Designing a nanobody against a Cannabaceae S-protein homolog

The target is an S-protein homolog from Cannabaceae: MRMNNNSISIFGVILGLLLCMNNYSCVNAEYTVYITNFLDVNTTVSVHCKSADDDLGTHIVSYGDNFNWSFNINFFRTTLFYCDMSTSKGDLKGHFVVFDAQKYDCHDNKCYWDVSKSGLYLFNYRLNKYELQYSWPKSIVANQ

The starting nanobody, numbered sequentially along its chain: EVQLVESGGGLVQAGGSLRLSCVASGITVSKSRLAWYRQPPGNERDWVATIQSNIIIYADSVKGRFTVSRDNAKNTLYLQMNSLEPEDTATYYCWDEHRDIWGQGTLVTVSS

A model of the two together, with the target as the first chain:
């Protein structure tokens, strides 16, 4: 009996589903993303995060506080969240991908982001420090 | 004007427990990112744990044995150390990450 490309694809999908059903991380893989305001005591940050399926609404985050949410990633590991952020002073604004199931290696399924004056930092467990992932986009402002 | 003062270090036998304190002034502990670091004799400083708001992150080497907490009324950060091992021997420091301010440290010695 010969297997063709369609048979291989069907077996591949079935095997993938069986592995996911028997793999605790697929079934119980709940992630949490934290967006912490690490700017300064006088500055809040507006955070509006979305995925393909979810709109988390706009949240105003005070210095030292965080906005966080929990979610499960999809079977094919294509889950992605992006956020629009702006500071209360109006000097910093940007659009950032803060979760990508194919990219970020978040320890214990927790991704800790800092919003700071120089950009967005992600906590790196291997180095025990926050590392810069994004700088704020520059705005061109005519100087009078 | 920001000051961090550690206390509670001392000599303890392996398997024992000790609680360290870090009293802060010039900052509000509940709104600050504070960390515990330790420096074993002759070695570099190692990260132990970080706390900010409802986020507490532990180094893998102390997870399950050490607990960070704070008392906002006393403006104090704590490190509860249980099941101490000789490898936990170090000078322990608290650190204000945003301001890059360290305390003077408190020595913990764990005898075998």
């Amino acid at each position: 009996m010969r297997m063709n490309n369609n048979s291989i694809s069907i077996f591949g999908v079935i095997l993938g589903l069986l592995l996911c059903m028997n793999n605790y991380s697929c079934v119980n893989a709940e992630y949490t993303v934290y967006i912490t305001n690490f700017l300064d005591v006088n500055t809040t940050v507006s955070v509006h995060c979305k995925s393909a399926d979810d709109d988390l609404g706009t949240h105003i985050v005070s210095y030292g506080d965080n906005f966080n949410w929990s979610f499960n990633i999809n079977f094919f590991r294509t889950t992605l969240f992006y956020c629009d952020m702006s500071t209360s002073k109006g000097d910093l604004k940007g659009h950032f991908v803060v979760f990508d199931a194919q990219k970020y290696d978040c320890h214990d399924n927790k991704c800790y982001w800092d919003v700071s004056k120089s950009g967005l930092y992600l906590f790196n467990y291997r180095l025990n420090k926050y590392e810069l992932q994004y700088s704020w986009p520059k705005s061109i402002v005519a100087n009078q | 004007e920001v000051q961090l003062v550690e206390s509670g270090g001392g000599l303890v036998q392996a398997g024992g427990s000790l609680r360290l304190s870090c009293v802060a002034s010039g900052i509000t502990v509940s709104k600050s990112r504070l960390a515990w670091y330790r420096q074993p004799p002759g070695n570099e400083r190692d990260w132990v744990a970080t706390i900010q708001s409802n986020i507490i992150i532990y180094a893998d080497s102390v997870k399950g044995r050490f607990t960070v907490s704070r008392d906002n009324a006393k403006n104090t950060l704590y490190l509860q150390m249980n099941s101490l091992e000789p490898e936990d021997t170090a000078t322990y420091y608290c650190w204000d990450e945003h301001r890059d301010i360290w305390g003077q440290g408190t020595l913990v010695t764990v005898s075998s």

All structures and binding outcomes here are computed, and none has been measured in an experiment.

Step 1. What is the expected effect on binding of glycine in place of Ser53 and phenylalanine in place of Ala59, both in the nanobody's CDR2?

Prediction: Probably improved binding. Ala59 makes no steady contact, whereas Phe59 packs against the target's Tyr125, which Ile57 of the nanobody now releases. Ser53 only grazes target residues Gly64, Asp65 and Asn66, and glycine grazes just Gly64. The aromatic pairing is a plausible source of the gain, though the mutations are not tested separately. Both enter the working design.

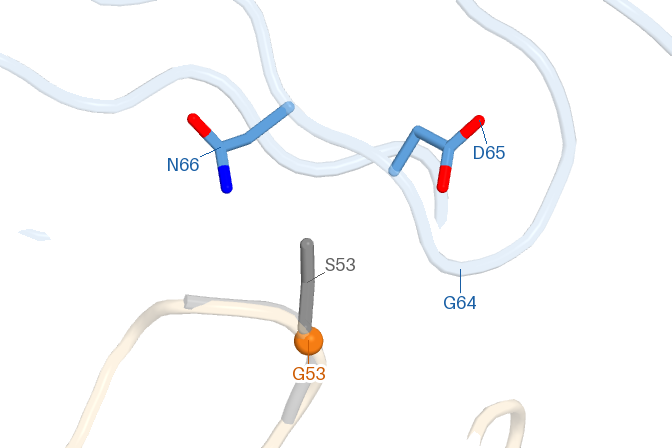
Glycine in place of Ser53 near the target's Gly64, Asp65 and Asn66, with the old side chain gray, the new residue orange and the target's residues blue. In every panel, a dashed line is a polar contact in that particular model; the text follows the consensus of the predictions, so the two can differ.

Step 2. Would methionine in place of Phe59, with tyrosine in place of His98 in CDR3, disrupt binding?

Prediction: Yes, binding weakens. Met59 has no steady hold on the target's Tyr125, and the nanobody's Ile57 resumes that contact. Tyr98 rests on the target's Phe38, as histidine does. Losing the ring at 59 seems the likelier cause, and neither mutation is kept.

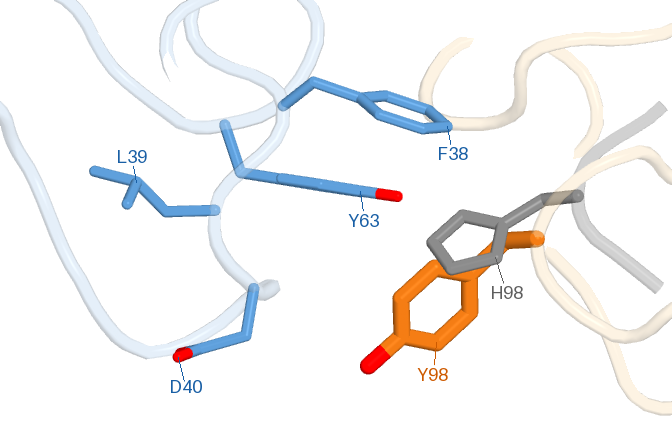
Tyrosine in place of His98, with the target's Phe38, Leu39, Asp40 and Tyr63.

Step 3. Does the nanobody bind better with tyrosine in place of Lys31 in CDR1?

Prediction: Yes, better. Lysine merely brushes the target's Tyr63 and Asp65. Tyrosine lies against target residues Val41 and Tyr63 and forms a backbone hydrogen bond with the latter, suggesting that this loop surface suits a broad ring. The nanobody's Gln52 also gains a hydrogen bond to the target's Asp114, and its Asn54 switches hydrogen-bonding partner from Asn66 to the Gly64 backbone. Tyr31 is carried forward.

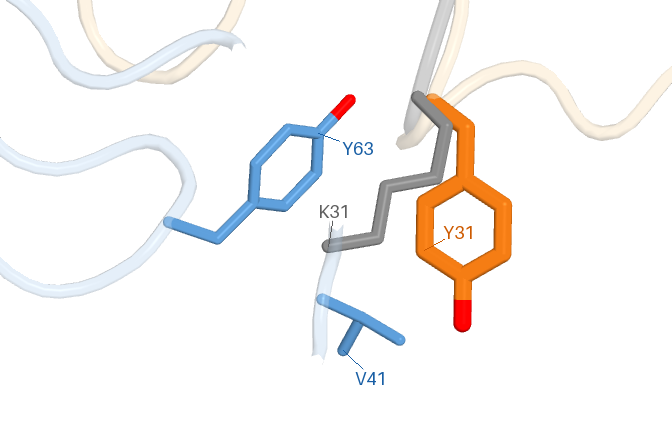
Tyrosine in place of Lys31 in superimposed models, with the target's Val41 and Tyr63.

Step 4. Do methionine in place of Arg33 in CDR1 and phenylalanine in place of Ile55 in CDR2 compromise binding?

Prediction: Yes, severely, and no reliable bound structure emerges. In the working design, Arg33 forms a salt bridge with the target's Asp114 and leans on Tyr130, while Ile55 fits against target residues Tyr34 and Tyr112. Methionine cannot supply the charge, and phenylalanine may be too bulky. Either could be responsible, and both are dropped.

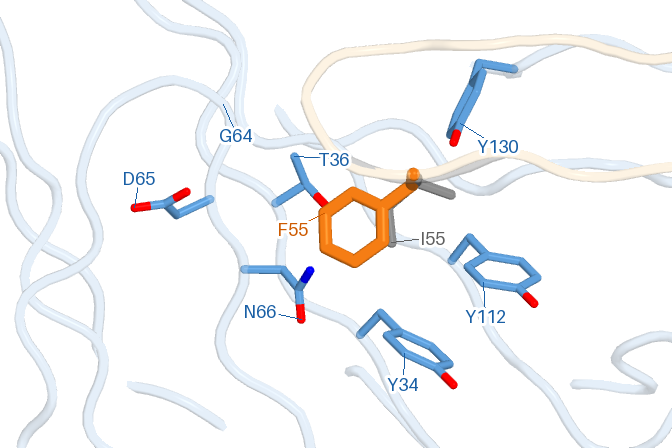
Phenylalanine in place of Ile55, overlaid on the working design's pose, with target residues including Tyr34, Asn66 and Tyr112.

Step 5. Do methionine in place of Tyr31 and aspartate in place of Arg33 affect binding?

Prediction: They seem to: binding weakens sharply, leaving no dependable pose. Position 31 loses the ring that covers the target's Val41 and Tyr63. Aspartate would put a negative charge near the target's Asp114, probably turning attraction into repulsion. The two effects cannot be separated, and the working design stands.

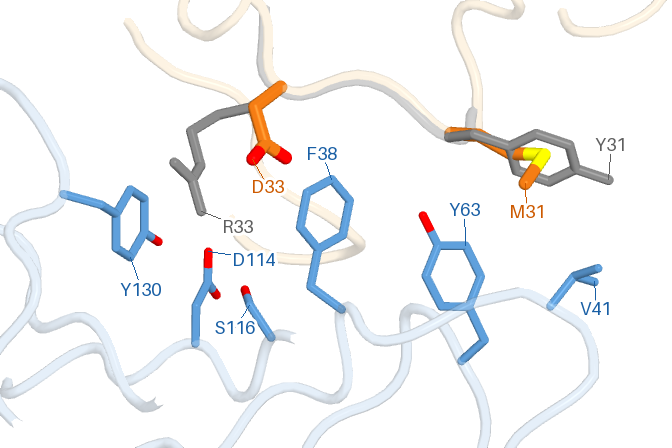
Aspartate in place of Arg33 and methionine in place of Tyr31, overlaid on the working design's pose, with target residues including Val41, Tyr63 and Asp114.

Step 6. What verdict describes the binding consequence of isoleucine in place of Ser30 in CDR1 and tyrosine in place of Arg33?

Prediction: Decline. It is a steep one, with no trustworthy complex. Ser30 has only a glancing contact with the target's Tyr63. Tyrosine at 33 cannot replace the salt bridge to the target's Asp114, and the missing charge is a common thread with steps 4 and 5, though Ile30 may contribute. The pair is discarded.

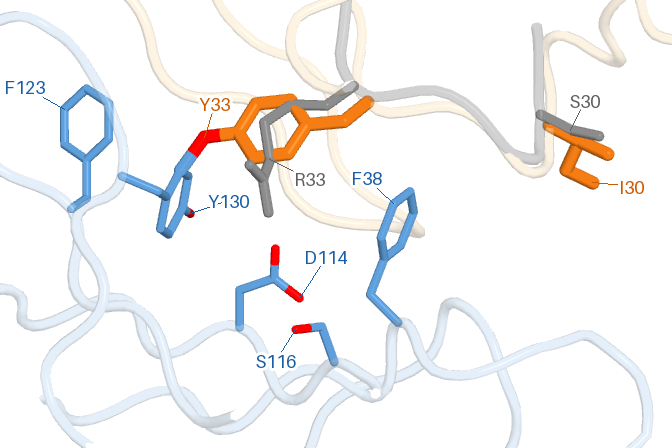
Tyrosine in place of Arg33 and isoleucine in place of Ser30, with target residues including Phe38, Asp114 and Tyr130.

Step 7. What binding outcome is expected from lysine in place of Tyr58 in CDR2?

Prediction: Probably much diminished binding, with no convincing pose. Tyr58 hardly reaches the target's Tyr125, so its contacts do not explain the loss. It may support the nanobody's own structure between Ile57 and Phe59. Tyrosine stays.

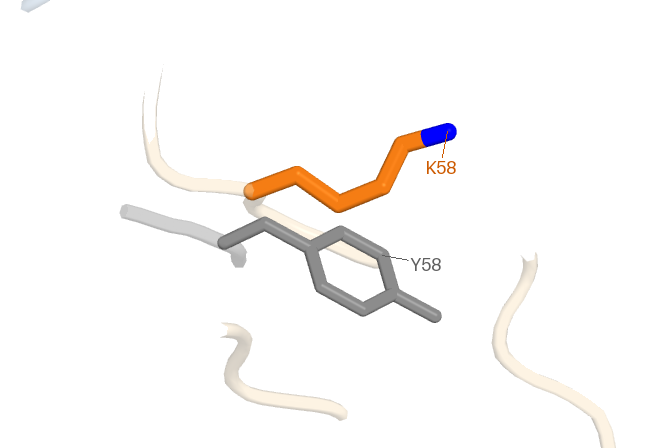
Lysine in place of Tyr58, with no target residue close enough to draw.

Step 8. Would alanine in place of Ser32 in CDR1 disrupt binding?

Prediction: Yes, badly. Serine only skims the target's Phe38, and alanine makes no steady contact. Elsewhere, the nanobody loses the hydrogen bonds from Tyr31 to the target's Tyr63 and from Gln52 to its Asp114. The serine hydroxyl perhaps helps shape CDR1, although the contacts alone do not establish why the drop is so large. Ser32 remains.

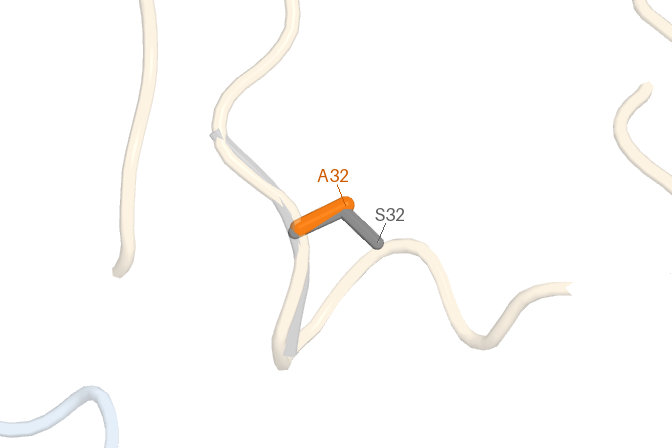
Alanine in place of Ser32 in superimposed models, with no target residue near enough to show.

Step 9. Does the nanobody bind better with lysine in place of Arg33?

Prediction: No, worse. Lysine keeps the salt bridge to the target's Asp114 and packs on Phe38 as well as Tyr130, and the nanobody's Glu97 gains a hydrogen bond to the Tyr130 backbone. However, the nanobody's Trp47 and Phe59 come off the target's Tyr125, and its Tyr37 loses a hydrogen bond to Asn128. Charge alone appears insufficient, and arginine's longer reach and flat end may seat the interface better. Arg33 is retained.

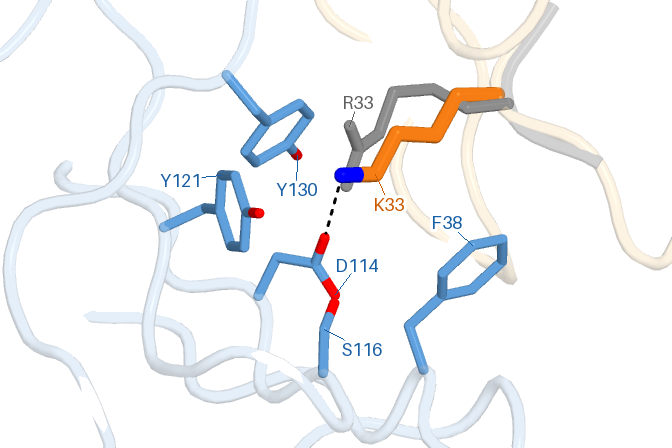
Lysine in place of Arg33, with target residues including Phe38, Asp114 and Tyr130.

Step 10. Do valine in place of Ile57 in CDR2 and serine in place of Phe59 compromise binding?

Prediction: Yes, greatly, and the complex cannot be modelled with confidence. Ile57 normally sits against the target's Tyr112 and Phe123, and Phe59 against its Tyr125. Shrinking both probably leaves this aromatic patch poorly covered. Neither mutation is adopted.

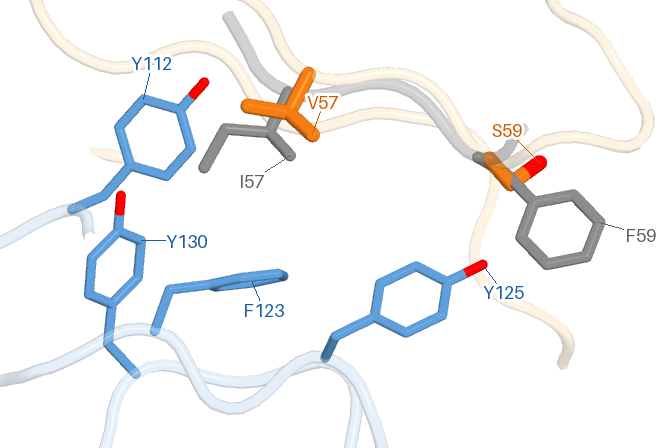
Valine in place of Ile57 and serine in place of Phe59, with target residues including Tyr112, Phe123 and Tyr125.

Step 11. Do arginine in place of Ile55 and asparagine in place of Ile57 affect binding?

Prediction: They appear to: binding is far weaker, and no credible pose is found. Together the isoleucines cover the target's Tyr34, Tyr112 and Phe123. Burying charged or polar groups there would likely cost favorable interactions with water and return little. Both isoleucines stay.

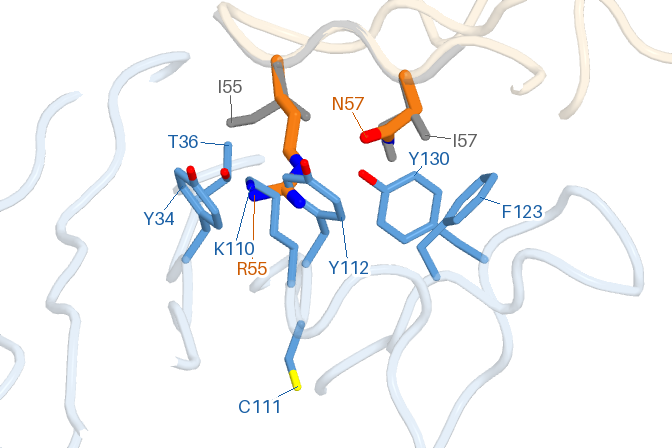
Arginine in place of Ile55 and asparagine in place of Ile57, overlaid on the working design's pose, with target residues including Tyr34, Tyr112 and Phe123.

Step 12. What happens to binding with glutamate in place of Thr50 in CDR2?

Prediction: Decline. The loss is large, and the bound arrangement becomes uncertain. Thr50 lightly touches the target's Phe123 and Asn128. A longer, charged side chain may lack both room and a partner there. The mutation is set aside.

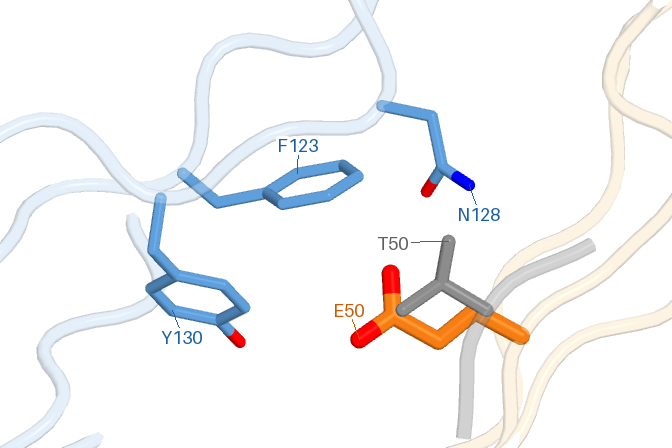
Glutamate in place of Thr50, with the target's Phe123, Asn128 and Tyr130.

Step 13. What is the expected outcome of histidine in place of Gln52 in CDR2?

Prediction: Probably diminished binding. Like glutamine, histidine packs on the target's Phe38 and hydrogen-bonds to Asp114, and it adds packing against Asp114 and Tyr130. These contacts offer no explanation for the decline. The working design keeps Gln52.

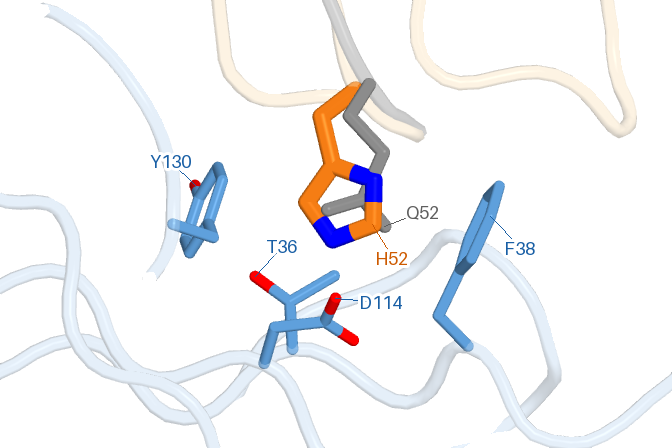
Histidine in place of Gln52, with the target's Thr36, Phe38, Asp114 and Tyr130.

Step 14. Would lysine in place of Tyr31 and alanine in place of Phe59, restoring two starting residues, disrupt binding?

Prediction: Yes, binding suffers. Lys31 forms a salt bridge with the target's Asp65 but gives up the packing on Val41 and Tyr63. Ala59 scarcely meets the target's Tyr125, which the nanobody's Ile57 and Tyr58 now engage. The new contacts apparently do not make up for the lost rings, so Tyr31 and Phe59 stay.

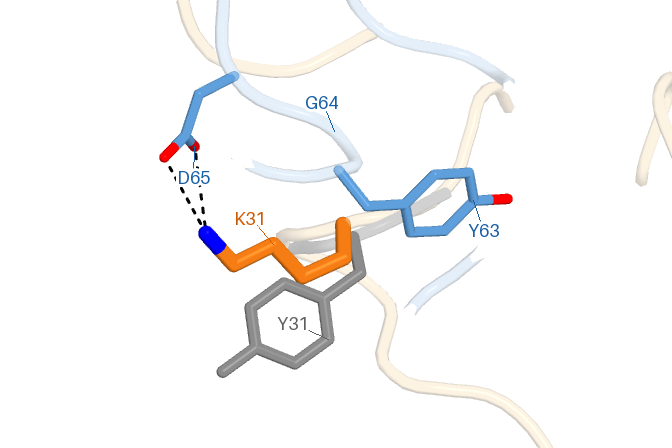
Lysine in place of Tyr31 in superimposed models, with the target's Tyr63, Gly64 and Asp65.

Step 15. Does the nanobody bind better with arginine in place of His98 and asparagine in place of Arg99, both in CDR3?

Prediction: Yes, better. His98 by now has no steady contact. Arg98 hydrogen-bonds to the backbone of the target's Phe38 and Leu39 and to Tyr63, and packs on both rings. Position 99 makes no lasting contact before or after, so Arg98 is the likelier contributor, though it is not tested alone. The gain comes even as the nanobody's Tyr31 and Gln52 lose their hydrogen bonds to the target's Tyr63 and Asp114. Both mutations are kept.

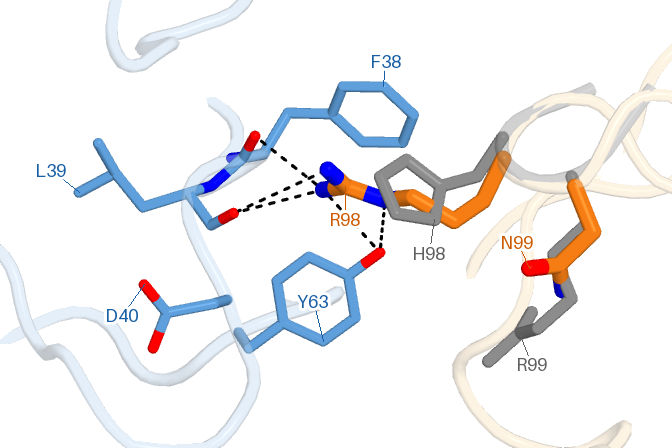
Arginine in place of His98 and asparagine in place of Arg99 in superimposed models, with the target's Phe38, Leu39, Asp40 and Tyr63.

The best design overall carries Tyr31, Gly53, Phe59, Arg98 and Asn99. It has a confidently modelled interface and is predicted to bind far better than the starting nanobody.

Its sequence is: EVQLVESGGGLVQAGGSLRLSCVASGITVSYSRLAWYRQPPGNERDWVATIQGNIIIYFDSVKGRFTVSRDNAKNTLYLQMNSLEPEDTATYYCWDERNDIWGQGTLVTVSS

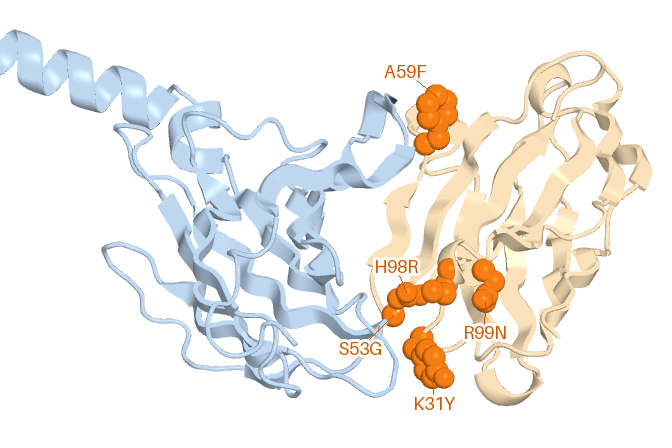
The final complex, with the target pale blue, the nanobody pale orange and the side chains that differ from the start as orange spheres.

The predictions favor a binder that covers this target's aromatic residues and pairs a positive charge with its Asp114. Arginine at nanobody position 33 supplies that charge while packing on Phe38 and Tyr130. Isoleucines at 55 and 57 suit the target's Tyr34, Tyr112 and Phe123, phenylalanine at 59 suits Tyr125, and tyrosine at 31 suits Val41 and Tyr63. Arginine at 98 offers hydrogen-bond donors to the target's Phe38 and Leu39 backbone. The nanobody's framework adds contacts that no step mutates: Trp47 on the target's Phe123, Tyr125 and Asn128, Tyr37 with Asn128, Asp60 with His107 and Tyr125, and Lys63 with Asp108.

The predictions disfavor replacing the nanobody's Arg33, even with lysine, exchanging its Gln52 for histidine, and putting small or polar side chains against the aromatic patch. They also favor leaving its Ser32, Thr50 and Tyr58 alone, since each makes little contact, yet the single mutation tried at each brings a large predicted loss.